Side-chain replacements in a nanobody against Shufflon protein B

A phenylalanine on a strand of Shufflon protein B offered a binder its broad hydrophobic ring, with a loop proline nearby and polar side chains around the edges of the site.

The target sequence: MKCQSGRWQKVGEGDVQVVSVTAEAWRFPSATAWCPAGKKVTGGGANCFTPGGSIWLVHSTPAGDNGWVATCDTTQNKYASIIVHALCR

The starting nanobody: QWQLVESGGGLVQAGGSLRLSCTASGFTFRIFYMGWYRQTAGNEREWVAFIARRGNPEYADSVKGRFTISRDNAKNTVYLQMNSLKPEDTAVYYCAAVVIKGYGFETYWGQGTPVTVSS

Structure prediction before any mutation:
Amino acid sequence: MKCQSGRWQKVGEGDVQVVSVTAEAWRFPSATAWCPAGKKVTGGGANCFTPGGSIWLVHSTPAGDNGWVATCDTTQNKYASIIVHALCR
Amino acid sequence: QWQLVESGGGLVQAGGSLRLSCTASGFTFRIFYMGWYRQTAGNEREWVAFIARRGNPEYADSVKGRFTISRDNAKNTVYLQMNSLKPEDTAVYYCAAVVIKGYGFETYWGQGTPVTVSS
């Protein structure tokens, strides 16, 4: 979106495609969601889960211009899961 | 519509064994974890054991070495073998399934199966 003549205009493709990737790991699940060829990442996020405990999202950033990478940390000796979402346009 | 069906609970003497099972059906989302919580009267549900689709089983310290969780992925069924049972293990045991729904993880619960361990 950019401002032109006092109104906002949509930049690029109209619809956002969400790409999602899951991973499981001991203590530090991490994953990168990659946009399809020809699309660029415009946003992202992640959700963390571990049974019977607390878990923290410790990294969530773009991966270059076409993906989103994130990592969770249980801070415990536990398996955990992450789902990472890349918003691709 | 989804279901979680527990079975295998009952009355057993201390030192004995029971095997619980739970079958998930009707879930339209991928199940990431299945396992067990338990609850005694007046207390919150306590985590017991979980097993991930692709990970190792995990146990609460209070049951480690006595309980074994296993999984049949083809049937979406999880089993809890409970050995060397103690009166402290008396509780209602709830099957739990953790799925991805929308953009996050959600936990679904069964109806519970009572386990009584007599001294």

Every structure and binding outcome here came from prediction, and none was measured. Residues were numbered sequentially along each chain, not by an antibody scheme.

At the outset, the binder's Y33, V98 and F105 all lay against that phenylalanine, target F49. Each trial made replacements in the baseline, the best binder up to that point.

1. Upon R54Q in CDR2, the complex was predicted to form about as readily, so the baseline stayed. The arginine had only grazed target E24, and glutamine found no lasting partner. Binder F32 also left E24. The positive charge apparently contributed little in this setting.

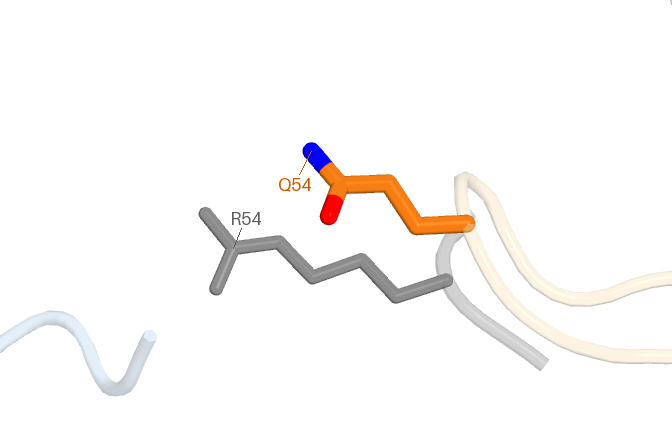
R54Q, with the old binder laid onto the new pose, the old side chain gray and the new orange; target residues, blue elsewhere, were too distant to draw. In every panel, a dashed line is a polar contact in that particular model; some don't hold up in repeat predictions, and the text doesn't count them.

2. Introduced into this binder, Y33W+A52S was neutral for predicted binding and was not kept. In CDR1, Y33 had rested on target F49, P51 and S81. Tryptophan still hydrogen-bonded to S81 but leaned on and bonded to target E24, which the new CDR2 serine brushed. Binder F50 gained packing while F32 and N56 lost some, perhaps an even exchange.

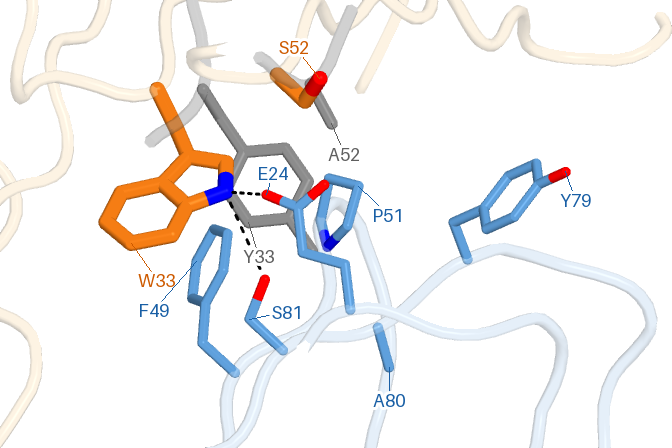
Y33W+A52S beside target E24, F49, P51 and S81.

3. Relative to the baseline, A52S alone made the modelled interaction stronger, and it was carried forward. Alanine had made no stable contact, whereas serine just reached target E24, and binder F50 now met target F49. A small hydroxyl plausibly suited this acidic edge.

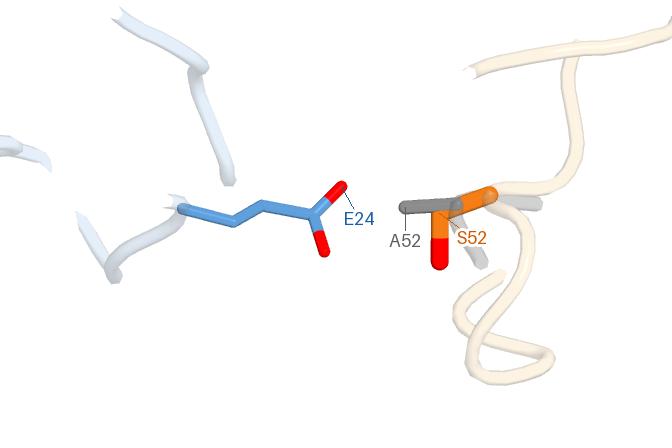
A52S beside target E24.

4. Under F32V+G104S, the computed interface became neither stronger nor weaker, and the baseline stood. Shortening CDR1's F32 removed its contact with target T22, while serine in CDR3, like glycine, only skimmed target N47. New contacts from binder S52, R54 and N56 to target E24 may have compensated.

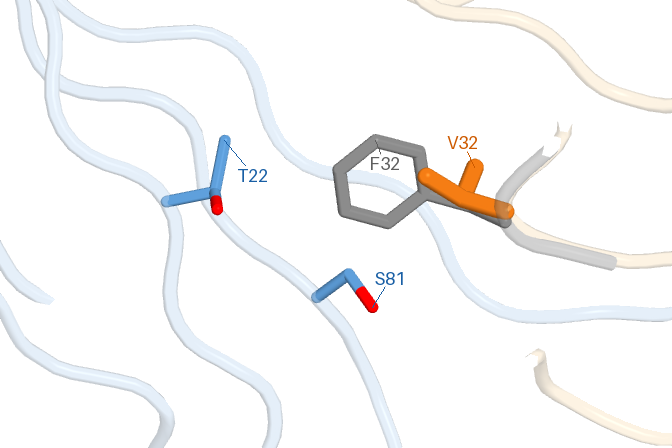
F32V with target T22 and S81.

5. Introducing Y103V in CDR3 lowered predicted binding, so tyrosine stayed. Valine preserved the backbone hydrogen bond and packing with target H85 but no longer reached target V18. The ring's reach probably mattered more than a new hydrogen bond from binder R30 to target T22.

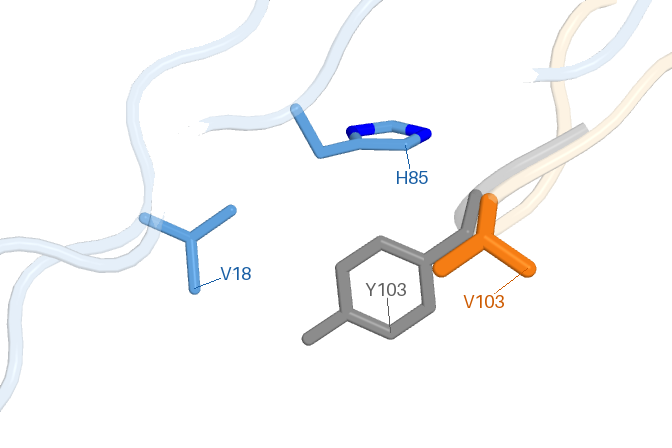
Y103V with target V18 and H85.

6. Upon Y33R+F50Y, the modelled complex formed less readily, and the pair was dropped. Arginine made a salt bridge with target E24 and bonded to S81, but gave up the packing on F49, P51 and S81. In CDR2, Y50 kept phenylalanine's partners, while binder F32 and Y103 lost target T22 and V18, respectively. Charge pairing seemed a poor substitute for packing, though neither replacement was tested alone.

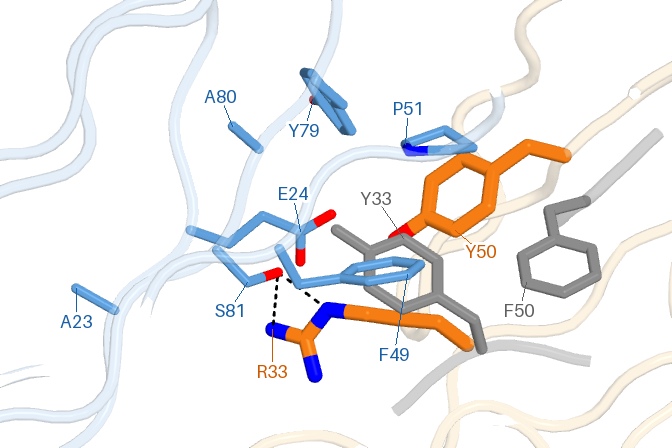
Y33R+F50Y among target E24, F49, P51 and S81.

7. In this binder, F105Y was a setback for predicted binding and was discarded. Both CDR3 rings lay across target N47, C48, F49, S81, I82 and I83, and tyrosine added a hydrogen bond to the I82 backbone. Stripping water from its hydroxyl may have cost more than that bond returned.

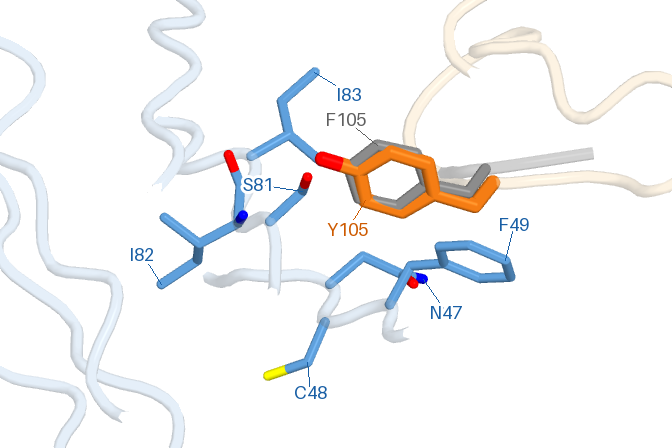
F105Y against target N47 to F49 and S81 to I83.

8. Compared with the baseline, Y33I+V98M made the predicted interaction far weaker, and neither was kept. Binder Y33 and CDR3's V98 had both touched target F49. The variant could not be placed reliably, so no new contacts explained the result. Disturbing both neighbours of that ring was one possible cause.

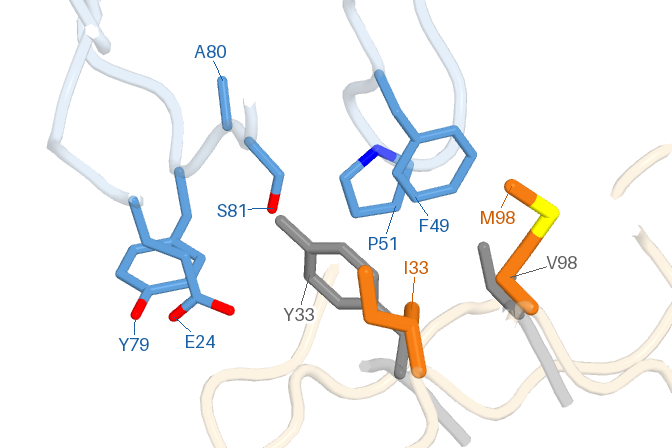
Y33I+V98M with target E24, F49, P51 and S81.

9. Under Y33W+R53S, the modelled interface became far stronger, giving a new baseline. Tryptophan covered target F49, P51 and Y79 and bonded to S81, while binder S52, R54 and N56 engaged target E24. In CDR2, R53 had grazed target T22, and serine had no steady partner. Yet only R53S separated this design from that of trial 2, suggesting that removing the arginine let the larger ring settle differently.

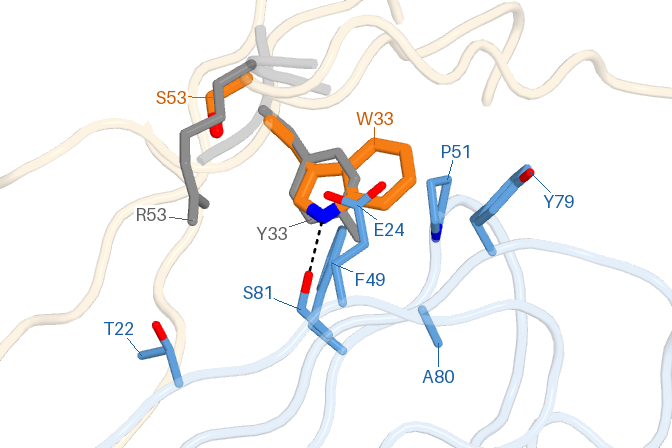
Y33W+R53S with target T22, E24, F49, P51, Y79 and S81.

10. Introducing W33Y+N56H lowered computed binding, leaving the baseline in place. Tyrosine held target F49, P51 and S81 but missed Y79, and binder E58 slipped off P51. In CDR2, histidine reproduced asparagine's contacts with target E24 and Y79. The smaller ring at 33 was a plausible cause, but histidine could not be excluded.

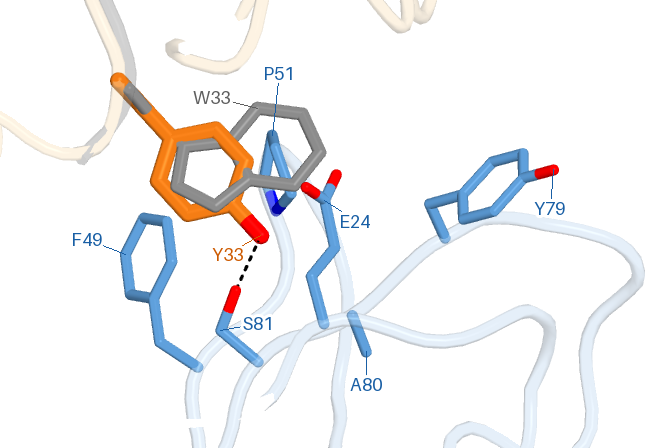
W33Y with target F49, P51, Y79 and S81.

11. Upon E58N in CDR2, the complex was expected to form about as readily, so glutamate remained. Asparagine kept the contact with target K78 and the bond to the Y79 backbone, trading packing on P51 for Y79. The binder's framework W47 gained contacts with target G52 and K78. A negative charge appeared dispensable here.

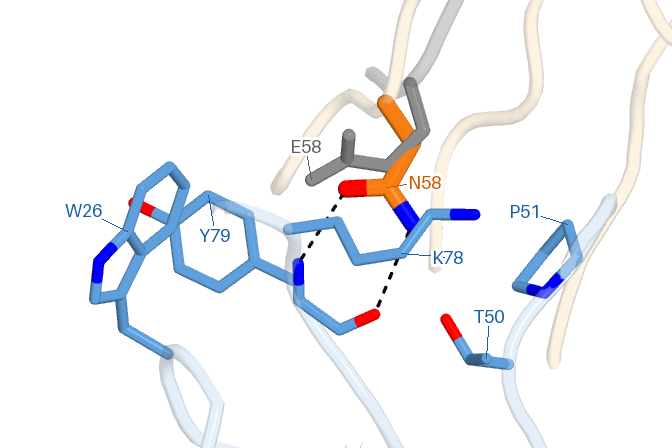
E58N near target W26, P51, K78 and Y79.

12. Brought into this binder, F50M+G104R was an improvement for predicted binding and became the baseline. F50 had by then been touching only target P51, whereas methionine reached F49 too. Arginine lay against target N47, which glycine had scarcely met, and the binder's F105 backbone bonded to N47. Flexible chains may have fitted these surfaces more closely, but the credit could not be divided.

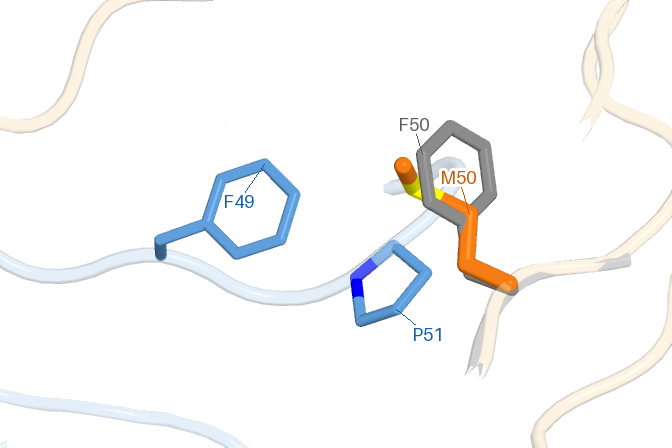
F50M beside target F49 and P51.

13. Relative to the baseline, W33Y+V98A made the computed interaction weaker and was set aside. Tyrosine added a bond to the backbone of target S81 but lacked tryptophan's packing on Y79 and A80. Alanine still touched target F49, with less bulk than valine. Either could have thinned the hydrophobic cover.

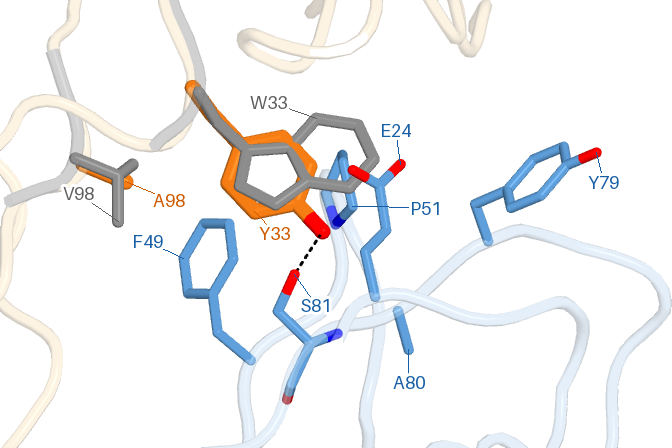
W33Y+V98A with target F49, P51, Y79, A80 and S81.

14. Under N56Y+I100L, the predicted interface became weaker, and the baseline held. Tyrosine lay against target E24 and Y79 without asparagine's hydrogen bond to E24. In CDR3, leucine met target I83 as isoleucine had. The missing bond, the altered branching or both may have been responsible.

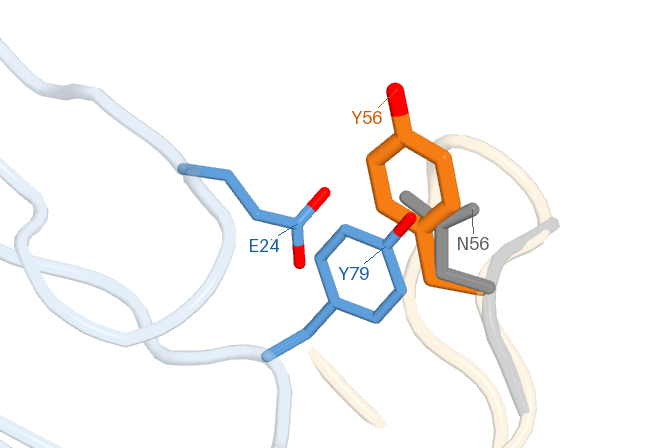
N56Y beside target E24 and Y79.

15. Introducing E58D left modelled binding essentially intact, and it was not adopted. The shorter aspartate formed a salt bridge with target K78 but lost the contact with P51 and the bond to the Y79 backbone. Gain and loss seemed to cancel.

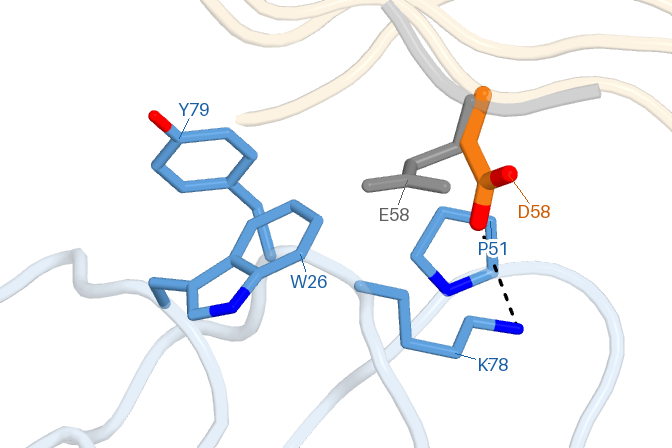
E58D near target W26, P51, K78 and Y79.

16. Upon N56M+R104Y, the complex was predicted to form less readily, so the pair was dropped. Methionine stayed against target Y79 but could not donate a hydrogen bond to E24, while tyrosine, like arginine, rested on target N47. This echoed trial 14, again without isolating position 56.

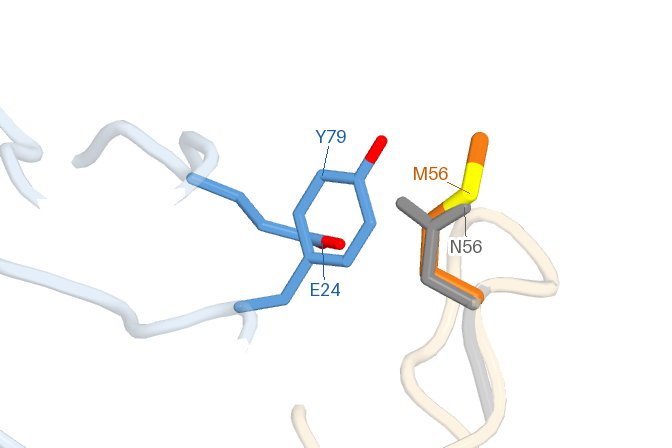
N56M beside target E24 and Y79.

The best design overall came from trial 12 and carried Y33W+F50M+A52S+R53S+G104R. It was predicted to bind far better than the start, with a confidently modelled interface.

Its sequence: QWQLVESGGGLVQAGGSLRLSCTASGFTFRIFWMGWYRQTAGNEREWVAMISSRGNPEYADSVKGRFTISRDNAKNTVYLQMNSLKPEDTAVYYCAAVVIKGYRFETYWGQGTPVTVSS

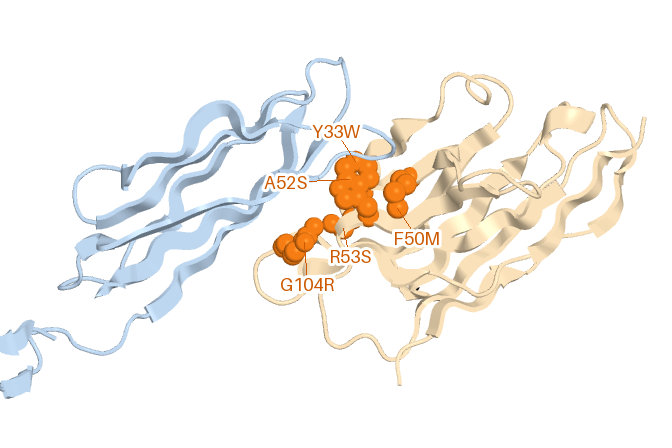
The final complex, target pale blue and binder pale orange, with side chains that differed from the start as orange spheres.

What did this target want? The predictions favored broad hydrophobic cover over target F49 and P51, supplied by binder W33, M50, V98 and F105, although tryptophan's advantage appeared only alongside S53. Along CDR3, the favored design placed I100 on target I83, a long aromatic at 103 across target V18 and H85, and R104 against target N47. Facing target E24, the predictions preferred small hydrogen-bond donors, binder S52 and N56, while position 58 accepted either acid or asparagine.

They disfavored a hydroxyl on the binder's ring at 105 and a short valine at 103. Paired replacements that removed the aromatic at 33 or the donor at 56 also fared worse, and an added hydrogen bond or salt bridge was no guarantee of better predicted binding.